A lysine projects from a helix of the target, offering a charged tip for polar partners and a hydrocarbon stem for nonpolar ones. The target is a bacterial PEP-CTERM/exosortase A-associated glycosyltransferase, and the binder is a nanobody. All structures and binding effects here are computed, not measured.

Target sequence: MADYQCTLGGNRVDFNDDPRVHEAPEFYCLDPELWQPEIAIPEQQLLPRLPEGGVRLYHSVGHRDERTRSDGVNIKSSHLYLPLIERLRGEGMVLELIEPTGIPNKEVRFLQVQADIFLDMLTYGWFGANIREAMMLGKPVICFIRPEWLESVREELPDYAEELPVVSATPQTVESVLRDLIAHPQKRREIGRRSREFALKWHSASAGGKRFDAIYRALLAGDPLLRHRN

Starting nanobody: QVQLQESGGGLVQAGGSLRLSCVASGRSFILYDFVWFRQAPGKERKFVAAIKDDRTNYAESVKGRFTISRDNAKNTVHLQMNSLKPEDTAVYYCHSQDQYQPLGYWGKGTQVTVSS

This is the structural model for those sequences.
């Protein structure tokens, strides 16, 4: 199995220019039964009903204390999101922020499913596990998607790159993007639908198994591995 | 993938009116911006009107005569064209642009011919 090498994120565009290394964002998979939009929420984890027009925002920083500088800067861009949310609240928007801390990983999905919008990394240009979780739960996600990474993915997975439903934003655009999503619940619902369909197609356990098996068969047959493997 | 189908073109006398429609197939209509372009014979394709959510923009040559609108329930964009002039003769194209991704789709166009 050393004959196939890949990355799950942007490492190829920044740190690995070996043409034998493949972009493979689709190999991180989830159980769609555990990660479904309509899971039953335990009563102790059920959040209070918001007033009409209220929006729930989800922002998570794993290992927050170790990954957050004394000035509040961290990998998930909390230093940009938190002041923005306070300004929007000051304008009269009803916004509730879910910032999970100390919650066991197996229970966090019950908070995630109650969010309307996920707020993630604005600087790296790709995404990790919690964005795949959010998409499987049918949620819109704000995260910076670097054009160079997306184009590298498109070379091997053109349909993945075309279908990716993550709402890209930078530190300079995130306020405009967030205001747009807050103001348009119909847009949030449709982006969420895209997210769930995308995650079922690309990030379900069965979809991952099919693609991994296709690579394994090509290796056993001695076939050249397809760069364009959609 | 989105497919766009224009209709409502035809032959009309100067001073008359036509209403173009652009029906979008597929999902996600609410997530797209729409633009009408036109192309006269031997000319480049030129901007006519755009609708981005509730905001509209028009080329100077059509302001006050043309109105763009959208019906999200019917997945349709309209271009109401009044006070038509022979200079408005062209093939009119509908273009959709995803608000969140750099993806766009073109319709096949509908002919508008304005006679003197």
């Amino acid at each position: 199995m050393a004959d196939y090498q890949c990355t799950l994120g942007g490492n190829r565009v920044d740190f690995n220019d070996d043409p034998r290394v493949h972009e493979a964002p689709e190999f991180y998979c989830l159980d769609p039964e555990l990660w479904q939009p309509e899971i039953a929420i335990p009563e102790q984890q059920l959040l209070p009903r918001l007033p009409e027009g209220g929006v729930r925002l989800y922002h998570s920083v794993g290992h927050r204390d170790e990954r957050t500088r004394s000035d509040g800067v961290n990998i998930k861009s909390s230093h940009l999101y938190l002041p923005l949310i306070e300004r929007l609240r000051g304008e009269g928007m009803v916004l509730e922020l879910i910032e999970p801390t100390g919650i066991p990983n197996k229970e966090v999905r019950f908070l995630q499913v109650q969010a309307d919008i996920f707020l993630d990394m604005l600087t790296y240009g790709w995404f990790g596990a919690n964005i795949r979780e959010a998409m499987m739960l049918g949620k819109p996600v704000i995260c910076f998607i670097r054009p160079e990474w997306l184009e590298s993915v498109r070379e091997e997975l053109p349909d993945y790159a075309e279908e990716l439903p993550v709402v890209s934003a930078t530190p300079q655009t995130v306020e405009s993007v967030l205001r747009d999503l807050i103001a348009h619940p119909q847009k949030r619902r449709e982006i969420g639908r895209r997210s769930r369909e995308f995650a079922l197609k690309w990030h379900s356990a069965s979809a991952g198994g099919k693609r991994f098996d296709a690579i394994y068969r090509a290796l056993l047959a001695g076939d050249p591995l397809l760069r364009h493997r959609n | 993938q989105v497919q766009l189908q224009e209709s409502g073109g035809g032959l009309v006398q100067a001073g008359g009116s036509l209403r173009l429609s652009c029906v979008a197939s597929g999902r996600s209509f609410i997530l797209y911006d729409f633009v009408w372009f036109r192309q006269a014979p031997g000319k480049e394709r030129k901007f006519v009107a755009a609708i981005k959510d509730d905001r509209t923009n028009y080329a100077e040559s059509v302001k006050g005569r043309f109105t763009i609108s959208r019906d999200n329930a019917k997945n349709t964009v309209h271009l109401q064209m009044n006070s038509l002039k022979p200079e408005d003769t062209a093939v009119y194209y509908c273009h959709s642009q995803d608000q969140y991704q750099p993806l766009g789709y073109w319709g096949k166009g509908t002919q508008v011919t304005v006679s003197s």

Numbering is sequential along each chain, making that lysine target Lys187. Each step changes the parent sequence, the best binder so far.

## Step 1: positions 27, 31, 98

What do R27G, L31Y and D98G do?

Result: They are expected to hurt greatly. The glycines remove salt bridges from binder Arg27 to target Glu197 and from binder Asp98 to target Arg194, while tyrosine may crowd the helix where binder Leu31 rests. No reliable binding arrangement emerges.

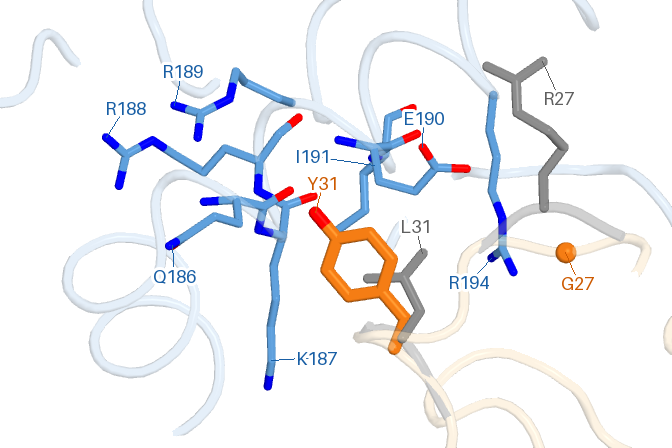
L31Y and R27G overlaid on the parent pose near target Glu190 and Ile191, with old side chains gray, new ones orange and target residues blue. Only one of the repeated predictions is pictured each time, with dashes for its possible hydrogen bonds; the discussion ignores those that don't recur across predictions.

## Step 2: positions 30, 99, 101

How do I30L, Q99E and Q101V fare?

Result: The calculation strongly disfavors them. Binder Ile30 touches target Glu190, while binder Gln99 and Gln101 hydrogen-bond to target Lys187 and the Leu164 backbone, respectively. Valine's side chain cannot hydrogen-bond, but with the variant's placement uncertain, the cause stays open.

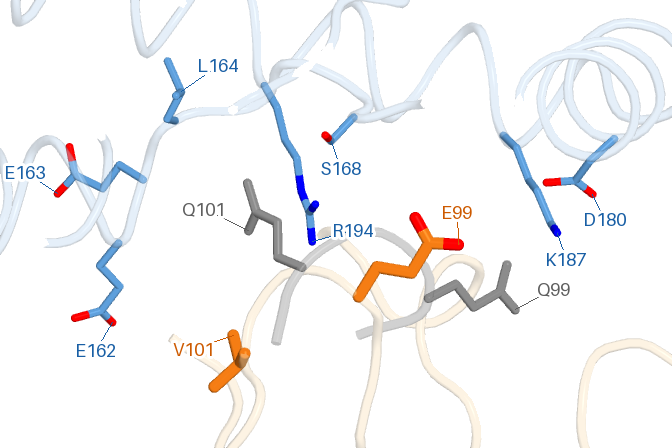
Q99E and Q101V on the parent pose, with target Leu164 and Lys187.

## Step 3: positions 98, 100, 103

What follows from D98S, Y100D and L103R, all in CDR3?

Result: The predicted effect is strongly negative. Binder Tyr100 lies against target Val167, Leu181 and Ile191 and hydrogen-bonds to Asp180, a nonpolar setting with an acidic edge that probably suits aspartate poorly. The salt bridge to target Arg194 also goes, and the model cannot place this variant reliably.

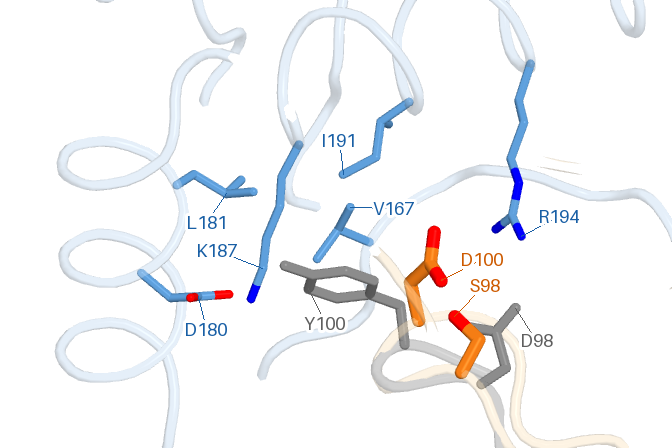
Y100D and D98S on the parent pose, with target Val167, Asp180 and Arg194.

## Step 4: positions 31, 99, 101

What about L31H, Q99W and Q101E?

Result: The variant is far inferior by the score. Binder Leu31 nestles among target Lys187, Glu190, Ile191 and Arg194, where histidine may be too polar. Tryptophan may also disrupt the hydrogen bond to target Lys187, though no dependable pose confirms either idea.

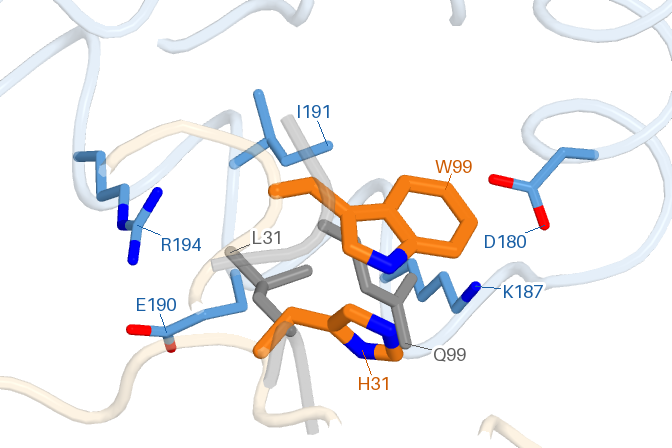
L31H and Q99W on the parent pose, with target Lys187 and Ile191.

## Step 5: positions 28, 31, 101

How does the binder respond to S28V, L31R and Q101L?

Result: These changes are expected to hurt badly. Valine lacks the hydroxyl that binder Ser28 offers target Glu190 and Arg194, and arginine at 31 could be repelled by target Lys187 and Arg194. The new contacts are uncertain.

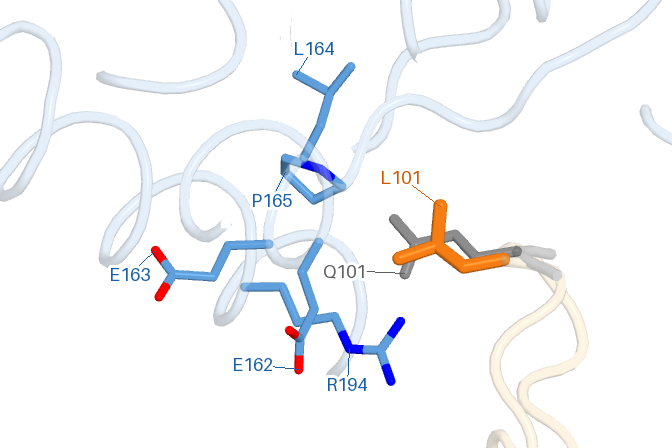
Q101L on the parent pose, with target Leu164 and Pro165.

## Step 6: positions 27, 31, 100

What happens with R27T, L31A and Y100K?

Result: They are heavily disfavored by the calculation, so the start remains the parent sequence. Threonine gives up the salt bridge to target Glu197, alanine offers less packing surface, and lysine brings charge toward target Val167 and Ile191. Any of these could explain why the model finds no convincing fit.

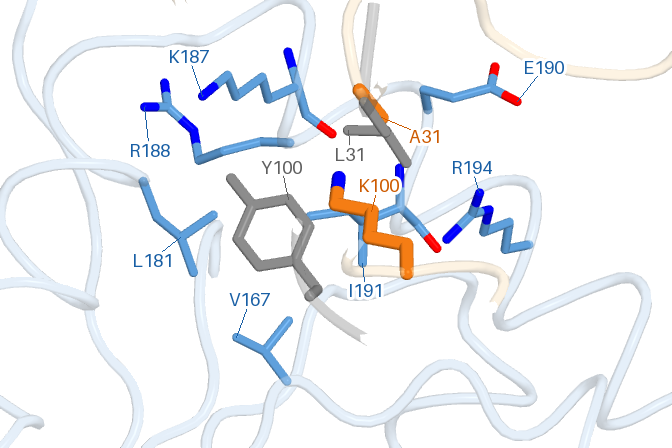
Y100K and L31A on the parent pose, with target Val167 and Ile191.

## Step 7: positions 54, 98, 101

Where do D54E, D98Y and Q101L lead?

Result: The predicted effect is positive, and all three enter the parent sequence. Binder Tyr98 replaces the salt bridge to target Arg194 with a hydrogen bond and packing. Binder Leu101 trades a hydrogen bond to the target backbone for nonpolar contact with Ile145 and Leu164. Position 54 has no lasting contact before or after.

Elsewhere, binder Tyr100 gains a main-chain hydrogen bond with target Ser168, and binder Ile30 and Tyr105 settle against target Gln186 and Glu162, respectively. Binder Ser28 and Leu31 let go of target Arg194. Added packing plausibly explains the gain, but no single change can be credited.

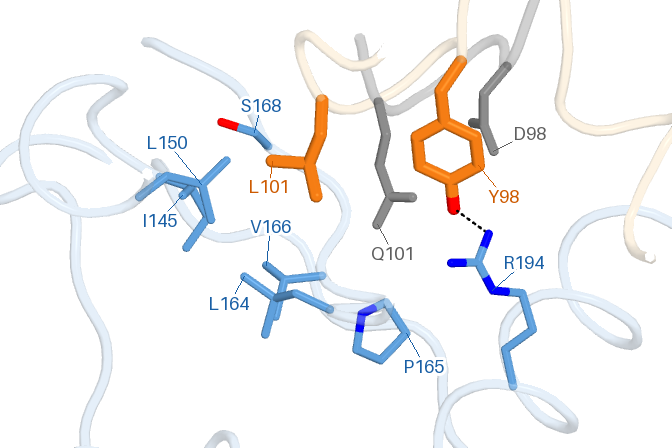
Q101L and D98Y with target Ile145, Leu164 and Arg194.

## Step 8: positions 101, 103, 105

What comes of L101I, L103Y and Y105M?

Result: By the score, this variant is far inferior. Binder Ile101 keeps target Leu164 but loses Ile145, and binder Met105 loses tyrosine's hydrogen bond and packing with target Glu162. New hydrogen bonds from binder Tyr103 to target Arg194 and the Glu162 backbone apparently do not compensate.

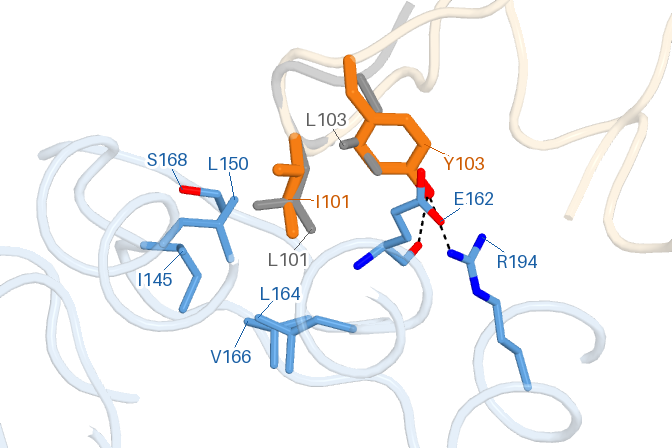
L101I and L103Y with target Ile145, Glu162 and Leu164.

## Step 9: positions 28, 103, 105

How do S28R, L103Y and Y105K compare with the parent sequence?

Result: Their predicted effect is sharply negative. Binder Ser28 and Tyr105 hydrogen-bond to target Glu190 and Glu162, respectively. Positive replacements look complementary, yet no trustworthy pose results, so shape may matter more than charge here.

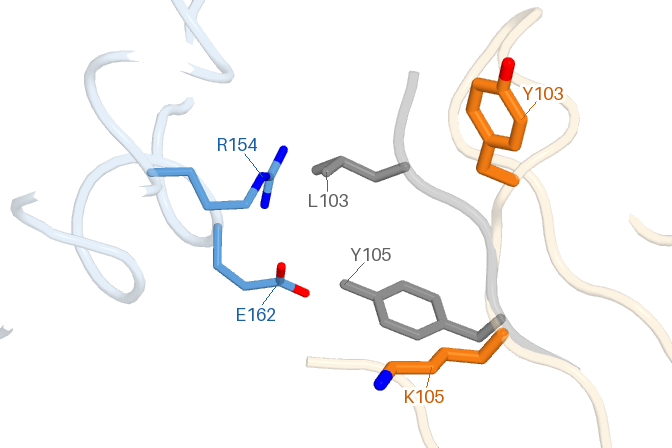
L103Y and Y105K on the parent pose, with target Arg154 and Glu162.

## Step 10: positions 31, 98, 100

What is the effect of L31F, Y98D and Y100W?

Result: They are expected to hurt severely. Restoring binder Asp98 removes the ring lying against target Arg194. Positions 31 and 100 both touch target Ile191, so enlarging them may overfill that space, though the modelled arrangement is doubtful.

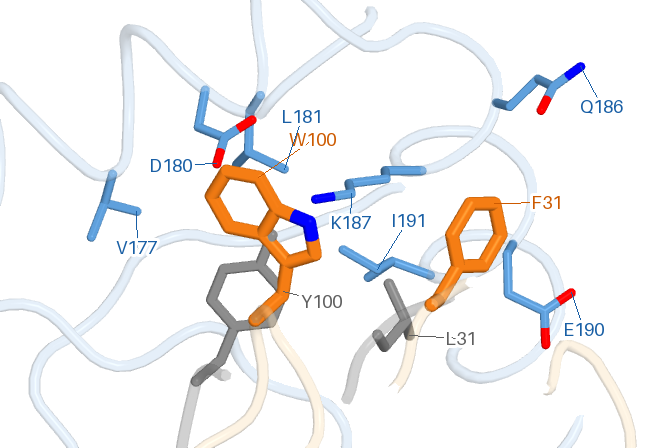
Y100W and L31F with target Asp180, Lys187 and Ile191.

## Step 11: positions 55, 57, 97

What do R55S, N57K and Q97L bring?

Result: The predicted effect is about neutral, and the parent sequence stays. None of these positions steadily touches the target before or after, which probably explains the tolerance. Binder Tyr105 stops packing against target Glu162 at no evident cost.

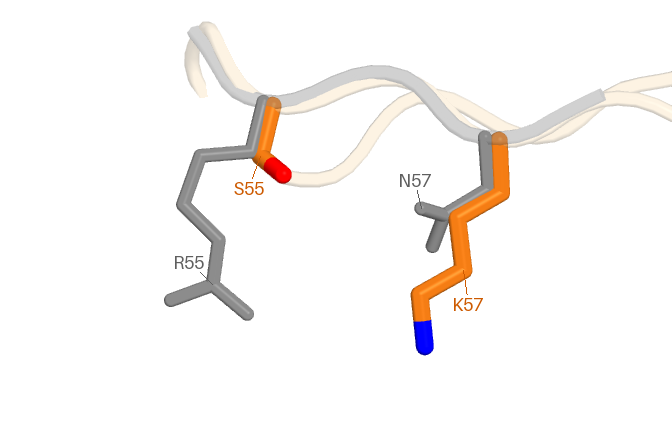
R55S and N57K, with no target residue near enough to draw.

## Step 12: positions 57, 103, 104

How do N57K, L103F and G104Q turn out?

Result: The calculation favors them, and all three join the parent sequence. Binder Leu103 only grazes target Arg154 and Glu162, whereas Phe103 rests against target Ala161 and Glu162. Positions 57 and 104 still make no steady contact, so the ring is the likeliest contributor, although it is not tested alone.

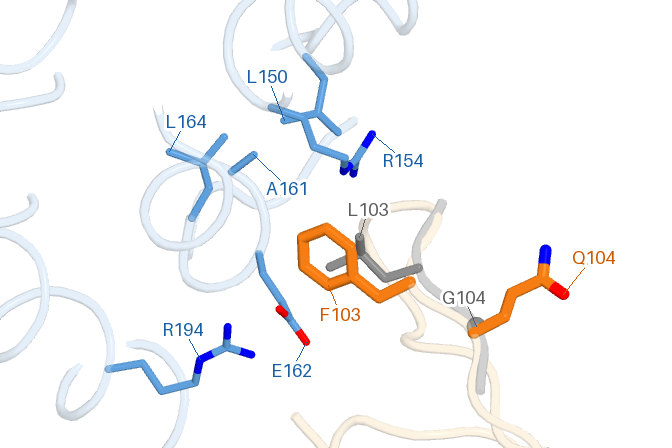
L103F and G104Q with target Arg154, Ala161 and Glu162.

## Step 13: positions 28, 54, 100

What if the binder takes S28E, E54H and Y100M?

Result: It becomes far inferior by the score. Glutamate at 28 would face the like charge of target Glu190, and methionine lacks the hydroxyl that binder Tyr100 offers target Asp180. Both are plausible causes, but the variant's position is unresolved.

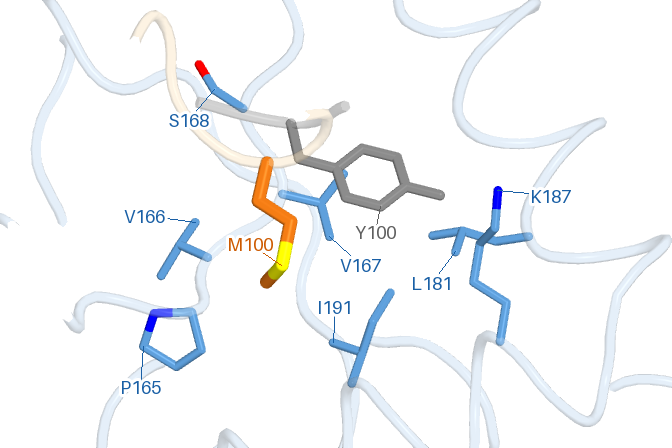
Y100M with target Val167, Ser168 and Ile191.

## Step 14: positions 28, 53, 100

How does the calculation treat S28D, D53E and Y100W?

Result: It strongly disfavors them. Again an acid approaches target Glu190 and position 100 loses its hydroxyl. Binder Asp53 pairs with target Lys187 close to target Asp180, a balance that a longer acid might upset. No firm pose separates these possibilities.

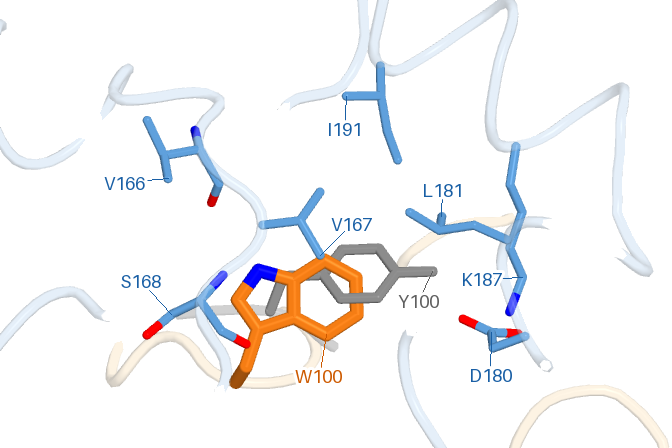
Y100W on the parent pose, with target Val167, Asp180 and Ile191.

## Step 15: positions 31, 103, 105

What results from L31Y, F103Y and Y105D?

Result: The predicted effect is strongly negative. Tyrosine may be too bulky where binder Leu31 meets target Ile191, and aspartate at 105 replaces a hydrogen-bond donor with a charge likely to repel target Glu162. The model is unsure where this variant sits.

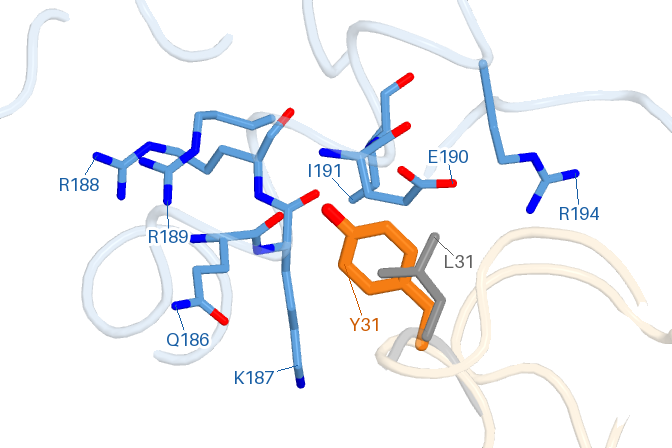
L31Y on the parent pose, with target Lys187, Glu190 and Ile191.

## What does this target want?

The best design comes from step 12 and is far superior to the start by the score, with a confidently predicted interface. It carries D54E, N57K, D98Y, Q101L, L103F and G104Q.

Final nanobody: QVQLQESGGGLVQAGGSLRLSCVASGRSFILYDFVWFRQAPGKERKFVAAIKDERTKYAESVKGRFTISRDNAKNTVHLQMNSLKPEDTAVYYCHSQYQYLPFQYWGKGTQVTVSS

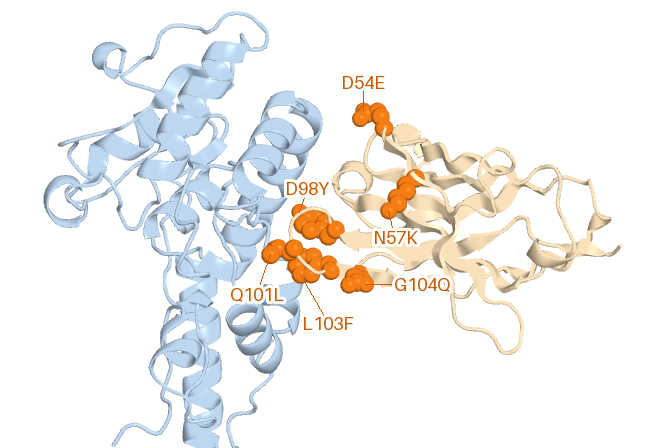
The final complex, with the target pale blue, the binder pale orange and side chains that differ from the start as orange spheres.

The predictions favor aromatic and nonpolar side chains in the binder's CDR3: Tyr98 against target Arg194, Leu101 on target Ile145 and Leu164, and Phe103 on target Ala161 and Glu162. Binder Tyr100 sets its ring on target Val167 and Ile191 while bonding to Asp180, and binder Tyr105 bonds to target Glu162. In CDR1 they favor a small polar Ser28 at target Glu190 and an aliphatic Leu31 beside target Ile191. Binder Arg27 and Asp53 retain salt bridges to target Glu197 and Lys187, respectively.

Because changes always come in groups, the warnings apply to combinations. Every variant replacing binder Ser28, Leu31, Tyr100 or Tyr105 is strongly disfavored, as is every one with tyrosine at 103. The predictions therefore favor preserving those four residues, avoiding new acids beside the target's acids, and adding packing around binder Tyr100.